Side-chain changes in a nanobody against an ArsR-type helix-turn-helix protein

The starting design is a nanobody that sets all three CDR loops against a largely helical surface of its target, an HTH arsR-type domain-containing protein from Methanocorpusculaceae. All structures and binding outcomes here are computed predictions, not experimental measurements.

Target: MTEQIFKALGDATRLRIVALLMQRELCVCEVMDCLDLSQPNASRHLTILKNAGVLSGRKQAQWAYYKISETFPEELYQYLSKTAPEIPGYAAAIERLHNSTAAEKCGCTHEEKKS

Starting design: QVQLVESGGGLVQAGGSLRLSCAASGRASRSALMGWFRQAPGKEREIVGAILNVGGLTYYADSVRGRVTISRDYAQNTVYLQMNSLKPEDTAVYYCAAAKSVKYLWKLPESDFDYWGQGTQVTVSS

Predicted structure:
């Protein structure tokens, strides 16, 4: 469990994915766009992170969406939030997220309702 | 259940300084963005500034630029608003707010913020 989390986070691409998802929930197309990944590669990394309990996934219509799992340890979450700027490629990935049109091109939407 | 708790408001003389605190708990603790708004009597509520949770990038409204600093204590999950060189026109109720996610770093409408504190009064006497 803890070992699985650290193994999943021991990869530069997966750390970048986590840093993006700490900004908001993303669909696979948005992850691909922000990190310049192929769909198979992005899906593989997302699956590794989900199986380790770092991410949770949901489906809406035909699209898979990912967010940081609510069961992810809070102390690790706060540590990664503080240290994310040290991740190589973080600034570029966040800038691309900020300017991404991938959701519109893929047709994935973010329907988050205030409760 | 209260998710954001402000503190540190009060009366201060013009030219003085004041630090507001906002402690986040529950679902607000993982908000992507935390910020400060203020509402002066008879005016619409306006943004003062905001800080991203990840990496701590800050934004400040032009009306307060250079006089305020927003910072975050990750261990305490607390955001601070340090206000210096206070003017009577800074008198307002100050609200802490948090957004679960950020769509645009340069657009921060009130509708993007999901959690709100109850507000703390800041009064700047001349």
């Amino acid at each position: 469990m803890t070992e699985q989390i650290f193994k999943a986070l021991g990869d530069a691409t997966r750390l970048r994915i986590v840093a993006l998802l700490m900004q908001r929930e993303l669909c696979v197309c948005e992850v691909m766009d922000c990190l310049d990944l192929s769909q198979p590669n992005a899906s593989r990394h997302l699956t590794i992170l989900k199986n380790a309990g770092v991410l949770s996934g949901r489906k809406q219509a035909q699209w898979a969406y990912y967010k940081i799992s609510e069961t992810f340890p809070e102390e690790l979450y706060q540590y990664l939030s503080k240290t994310a700027p040290e991740i190589p490629g973080y600034a570029a990935a966040i800038e691309r997220l900020h300017n991404s049109t991938a959701a519109e091109k893929c047709g994935c939407t973010h329907e988050e309702k205030k409760s | 259940q209260v998710q954001l708790v402000e503190s540190g408001g009060g009366l201060v003389q013009a030219g003085g300084s004041l630090r507001l605190s906002c402690a986040a708990s529950g679902r607000a603790s993982r908000s992507a963005l935390m910020g400060w708004f203020r509402q002066a009597p008879g005016k619409e509520r306006e943004i003062v500034g905001a800080i991203l949770n990840v990496g701590g990038l800050t934004y400040y409204a032009d009306s307060v630029r250079g006089r305020v600093t927003i910072s975050r204590d990750y261990a305490q999950n607390t955001v601070y608003l340090q206000m210096n060189s206070l003017k009577p026109e800074d008198t307002a109720v100050y609200y802490c707010a948090a957004a679960k996610s950020v769509k645009y770093l340069w657009k921060l409408p009130e509708s993007d913020f999901d959690y709100w504190g109850q507000g703390t009064q800041v009064t700047v006497s001349s």

Residues are numbered sequentially along each chain, not by an antibody scheme. In CDR1, Arg30 forms a salt bridge with target Glu74, hydrogen-bonds to the backbone of target Ser69 and Phe72, and lies against target Tyr77. In CDR2, Val54 sits among target Met22, Ser81 and Tyr90, while Gly55 makes a backbone-to-backbone hydrogen bond with target Ser81. Framework Tyr74 rests on target Ser81 and Lys82, and CDR3 reaches target Arg24 and His98. Each candidate carries substitutions in the binder and is compared with the parent, the best design so far.

1. What does Ser31Leu do in CDR1? The candidate is expected to be a stronger binder and becomes the parent. Neither side chain touches the target steadily, so the effect is probably indirect. Binder Ser29 gains a hydrogen bond to target Glu74 and Arg30 settles against that same glutamate, while Ala32 loses contact with target Gln23.

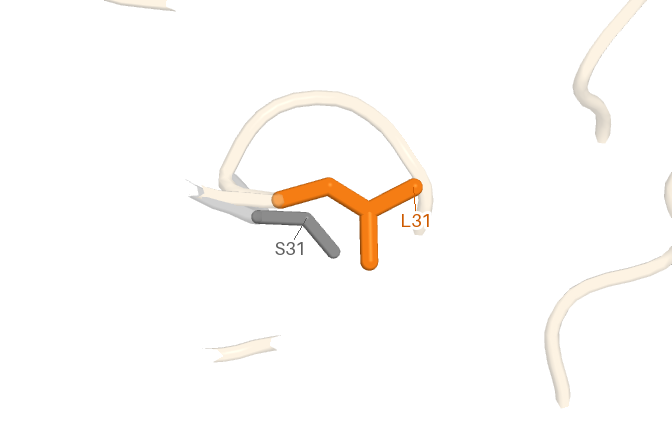
Ser31Leu, with no target residue near enough to draw; close-ups show the old side chain in gray, the new one in orange and target residues in blue. Throughout, dashed lines are the polar contacts of just the one model drawn; only those that persist from model to model count as bonds in the text.

2. How does Leu105Tyr fare in CDR3? Predicted binding is about the same, so the parent stays. Leucine only grazes target His98, whereas tyrosine lies against it, but the closer contact brings no evident benefit.

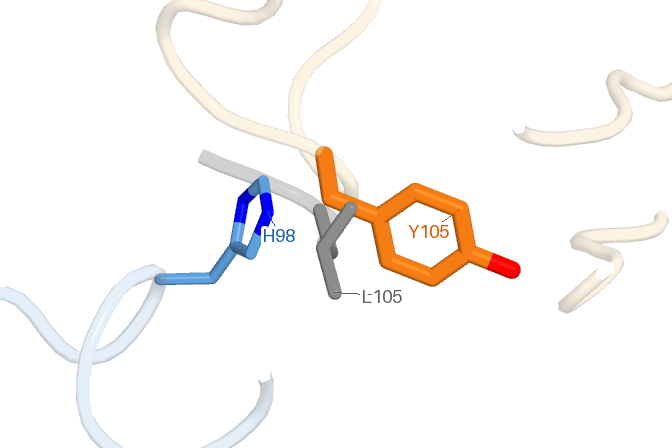
Leu105Tyr beside target His98.

3. What follows from Ser29Ala with Gly55Gln? A far weaker binder is expected, and the pair is dropped. The candidate cannot be placed reliably on the target. Alanine lacks the hydroxyl that bonds to target Glu74, and glutamine may disturb the backbone shape that lets glycine bond to target Ser81. Either could be responsible.

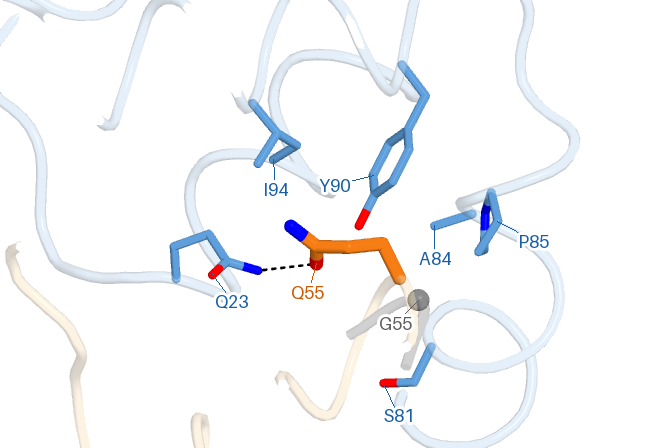
Gly55Gln with target Ser81, Ala84, Pro85 and Tyr90.

4. What about Val54Ile with Tyr104Asn? This candidate is expected to bind more strongly and replaces the parent. Isoleucine keeps the contacts with target Met22 and Tyr90, including the backbone hydrogen bond, and trades target Ser81 for the nonpolar Ala19 and Ala84. Binder position 104 only brushes target His98 either way. Binder Leu52 and Val102 now engage target Gln23, and Asn53 bonds to target Ser81, so the benefit may be spread across the loops.

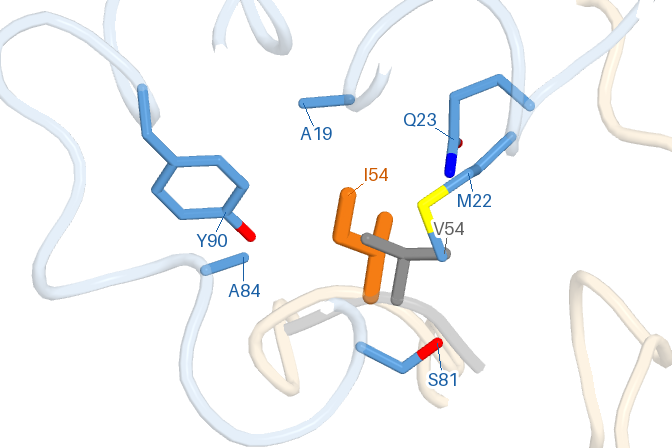
Val54Ile among target Ala19, Met22, Ser81, Ala84 and Tyr90.

5. Where do Arg30Met and Val102Tyr lead? They give what is expected to be a much weaker binder, and neither is kept. No dependable binding position emerges. Methionine cannot reproduce arginine's salt bridge to target Glu74 or its side-chain hydrogen bonds. Tyrosine also adds bulk where Val102 bonds to the backbone of target Gln23 and touches His98, so the cause is not isolated.

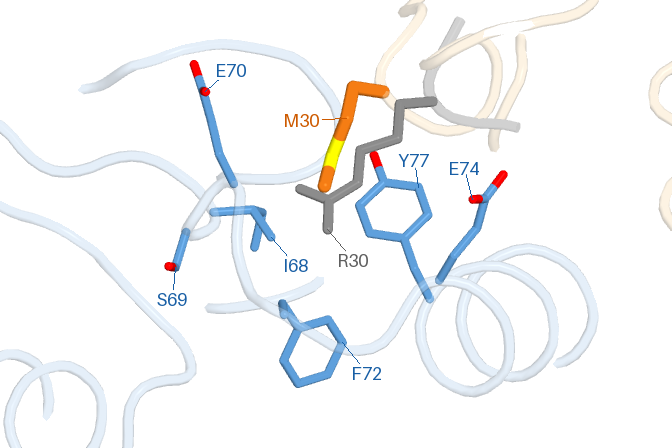
Arg30Met with target Ser69, Phe72, Glu74 and Tyr77.

6. What is the effect of Leu52Met alone? Expected binding is weaker, and the parent stands. Leucine rests on target Gln23, while the more flexible methionine only skims target Gln23, Tyr90 and Ile94. Binder Tyr74 also loses a backbone hydrogen bond to target Gln78. New contacts from binder Ile54 to target Ser81 and from Lys103 to target Arg24 apparently do not compensate.

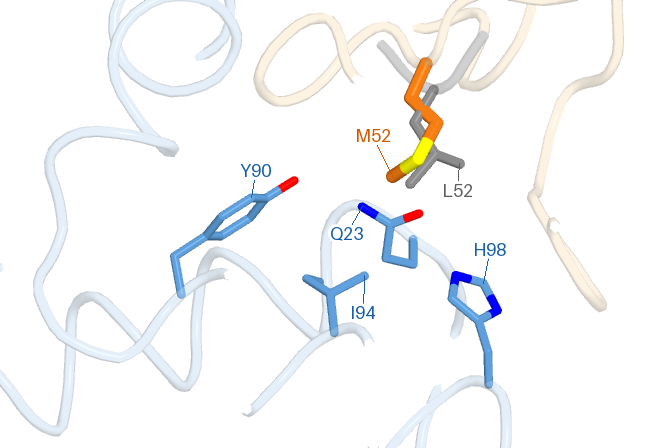
Leu52Met near target Gln23, Tyr90 and Ile94.

7. How do Ser29Ala, Gly55Asp, Ser101Asn and Asp112Tyr work together? The set is expected to bind far more weakly and is discarded. Its placement is too uncertain to read new contacts. The first two substitutions revisit the positions that bond to target Glu74 and Ser81, the third enlarges a residue lying against target Arg24, and binder Asp112 has no steady contact to lose. The damage cannot be assigned to any one of them.

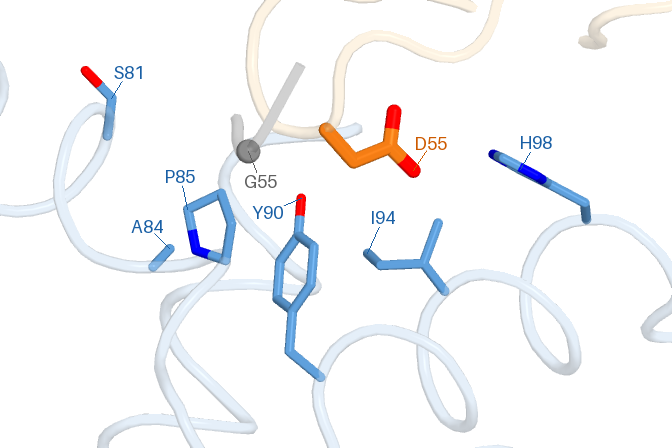
Gly55Asp with target Ser81, Ala84, Pro85 and Tyr90.

8. What comes of Leu52Thr with Asp112Gln? A much weaker binder is predicted, so the parent is retained. The shorter threonine no longer reaches target Gln23, and binder position 112 stays out of contact. Binder Ile54 gains target Ser81, but Tyr74 loses its hold on target Gln78 and Ser81, and Leu105 its backbone bond to target His98. Position 52 may need length to seat the loops, though the second substitution could contribute.

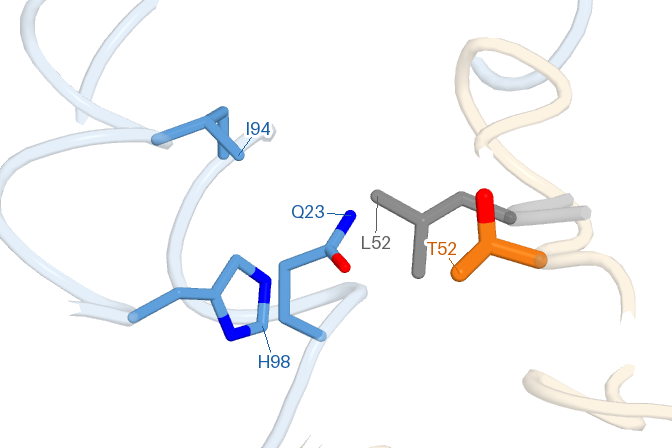
Leu52Thr near target Gln23, Ile94 and His98.

9. How does Arg30Ile fare with Lys100Val? Binding is expected to be far weaker, and both are set aside. The complex has no well-defined arrangement. Binder Lys100 makes no steady contact, so the likelier cause is isoleucine, which lacks the reach and charge to engage target Glu74 as arginine does.

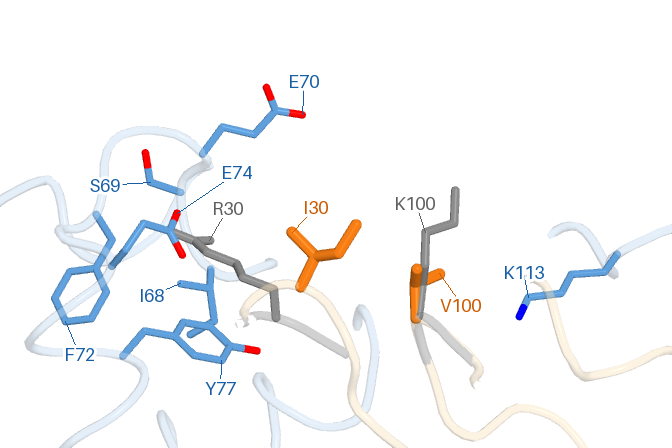
Arg30Ile and Lys100Val, overlaid on the parent's pose, with target Glu74, Tyr77 and Lys113.

10. What happens with Arg30Trp, Leu105Tyr, Ser111Met and Asp114Ile? This is expected to be a far weaker binder, and the parent is unchanged. The prediction gives no trustworthy placement. Leu105Tyr, beside target His98, was neutral in an earlier parent, and binder positions 111 and 114 have no steady contacts. Suspicion therefore falls on tryptophan, which offers bulk but no positive charge for target Glu74.

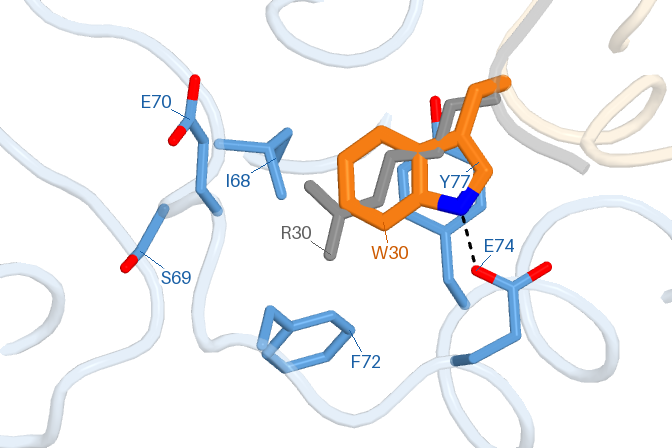
Arg30Trp with target Ser69, Phe72, Glu74 and Tyr77.

11. What do Ile54Ala and Ser111Asn do? Together they are expected to make a stronger binder, which becomes the parent. Alanine gives up side-chain contact with target Ala19, Ala84 and Tyr90, but keeps Met22 and the backbone bond to Tyr90, and touches Ser81. Binder Asn53 loses its bond to target Ser81, and position 111 remains out of contact. These contacts do not explain the gain, but they suggest that position 54 need not fill its pocket.

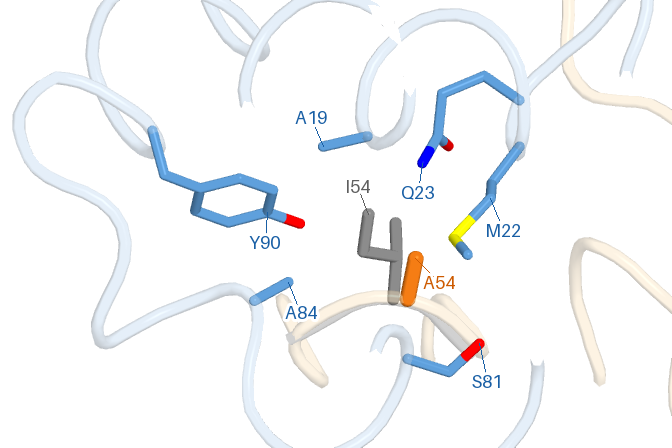
Ile54Ala among target Ala19, Met22, Ser81, Ala84 and Tyr90.

12. What about Ala54His with Ser101Leu? Predicted binding is much weaker, and neither is carried forward. The candidate finds no convincing position on the target. Histidine brings a polar ring to the largely nonpolar pocket by target Met22, and leucine may crowd target Arg24 where serine fits. Their effects cannot be separated.

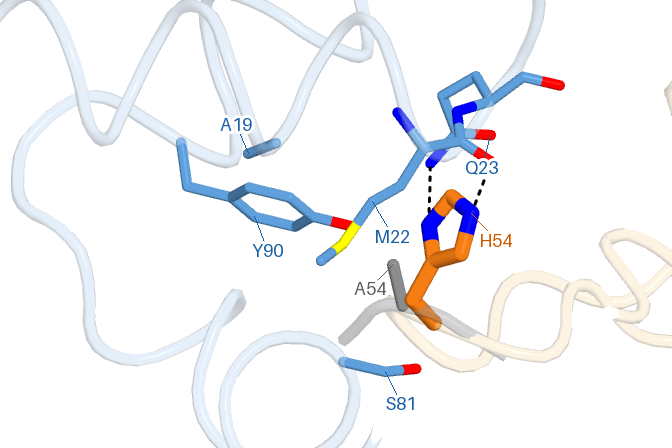
Ala54His with target Met22, Ser81 and Tyr90.

13. How do Leu52Met, Lys103Tyr, Leu105Ile and Leu108Val combine? A stronger binder is expected, and all four pass into the new parent. Lysine only grazes target Arg24, Leu97 and His98, whereas tyrosine lies against target Arg24 and Lys113, plausibly replacing like-charge repulsion with favorable aromatic contact. Methionine holds target Gln23 this time, so its effect seems to depend on context. Ile105 still touches target His98 but without the backbone bond, and binder Asn104 takes over from Val102 against that histidine. Position 108 stays out of contact. No single substitution can claim the gain.

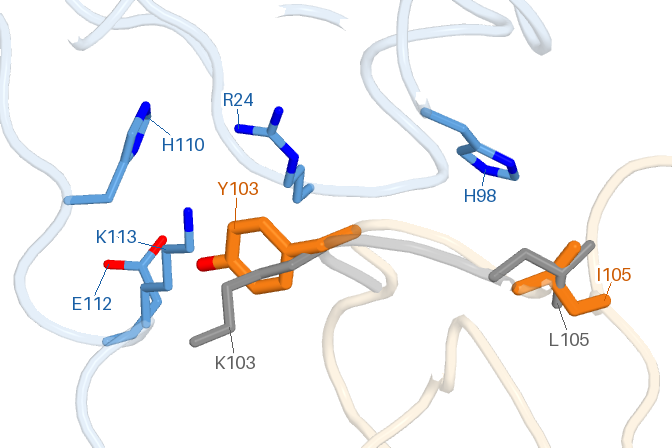
Lys103Tyr and Leu105Ile with target Arg24, His98 and Lys113.

14. What results from Met52Ile with Asn104Gly? The candidate is expected to be a weaker binder, so the parent remains. Isoleucine only brushes target Gln23, and glycine has no side chain to lay against target His98. Binder Val102 picks up target His98 and a backbone bond to Arg24, but this seems not to offset the loosened contacts.

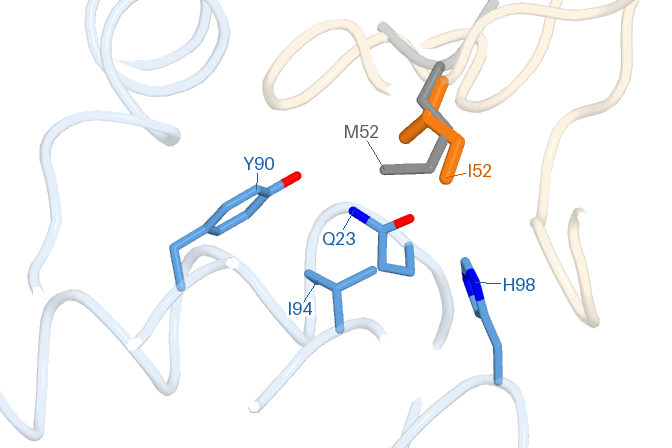
Met52Ile near target Gln23 and His98.

15. And Arg27Ile with Ala54Phe? Expected binding is far weaker, and the pair is not adopted. Isoleucine removes binder Arg27's salt bridge to target Glu70. Phenylalanine keeps alanine's contacts and spreads onto target Ala19, Leu80, Ala84, Ile87 and Tyr90. Binder Asn53 regains target Ser81, while Tyr74 loses its bond to target Gln78. The lost charge pair, a crowded pocket or both may outweigh the added contact.

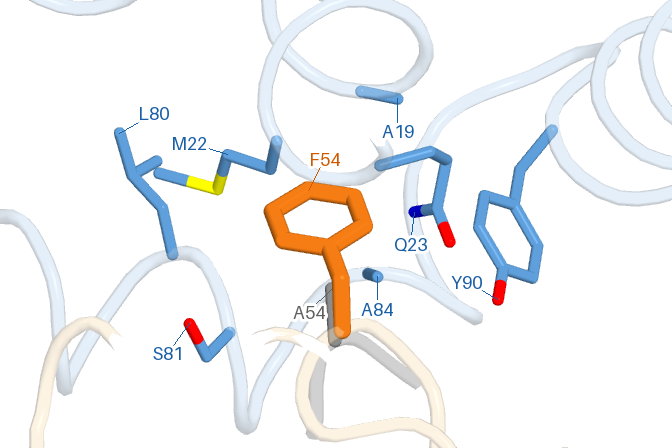
Ala54Phe among target Ala19, Met22, Leu80, Ser81, Ala84 and Tyr90.

The best design is candidate 13, which is expected to be a far stronger binder than the start and has a confidently predicted interface. It carries Ser31Leu, Leu52Met, Val54Ala, Lys103Tyr, Tyr104Asn, Leu105Ile, Leu108Val and Ser111Asn.

Final design: QVQLVESGGGLVQAGGSLRLSCAASGRASRLALMGWFRQAPGKEREIVGAIMNAGGLTYYADSVRGRVTISRDYAQNTVYLQMNSLKPEDTAVYYCAAAKSVYNIWKVPENDFDYWGQGTQVTVSS

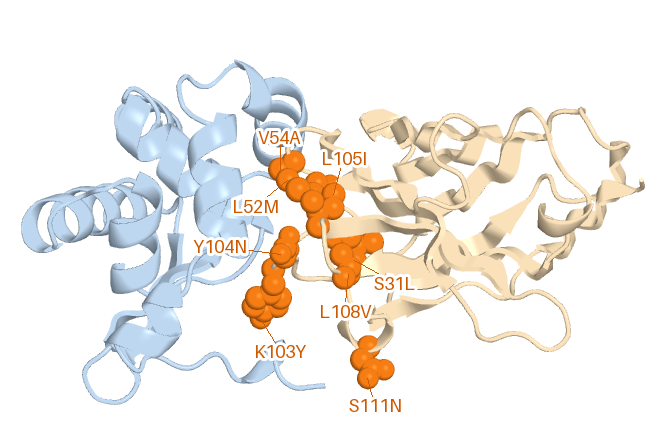
The final complex, with the target in pale blue, the binder in pale orange and side chains that differ from the start as orange spheres.

The predictions favor a polar CDR1, with Arg27 facing target Glu70, and Ser29 and Arg30 engaging target Glu74. In CDR2 they favor leucine or methionine at 52, depending on context, against target Gln23, a small or medium aliphatic residue at 54 by target Met22 and Tyr90, and Gly55 beside target Ser81, where framework Tyr74 also rests. In CDR3 they favor Ser101 and an aromatic residue at 103 against target Arg24, Val102 bonded to the backbone of target Gln23, and Asn104 and Ile105 on target His98.

They weigh against losing Arg30, and against beta-branched residues at 52, rings at 54 and side chains at 55, although each of these appears only alongside other substitutions. More contact does not by itself bring stronger predicted binding on this target.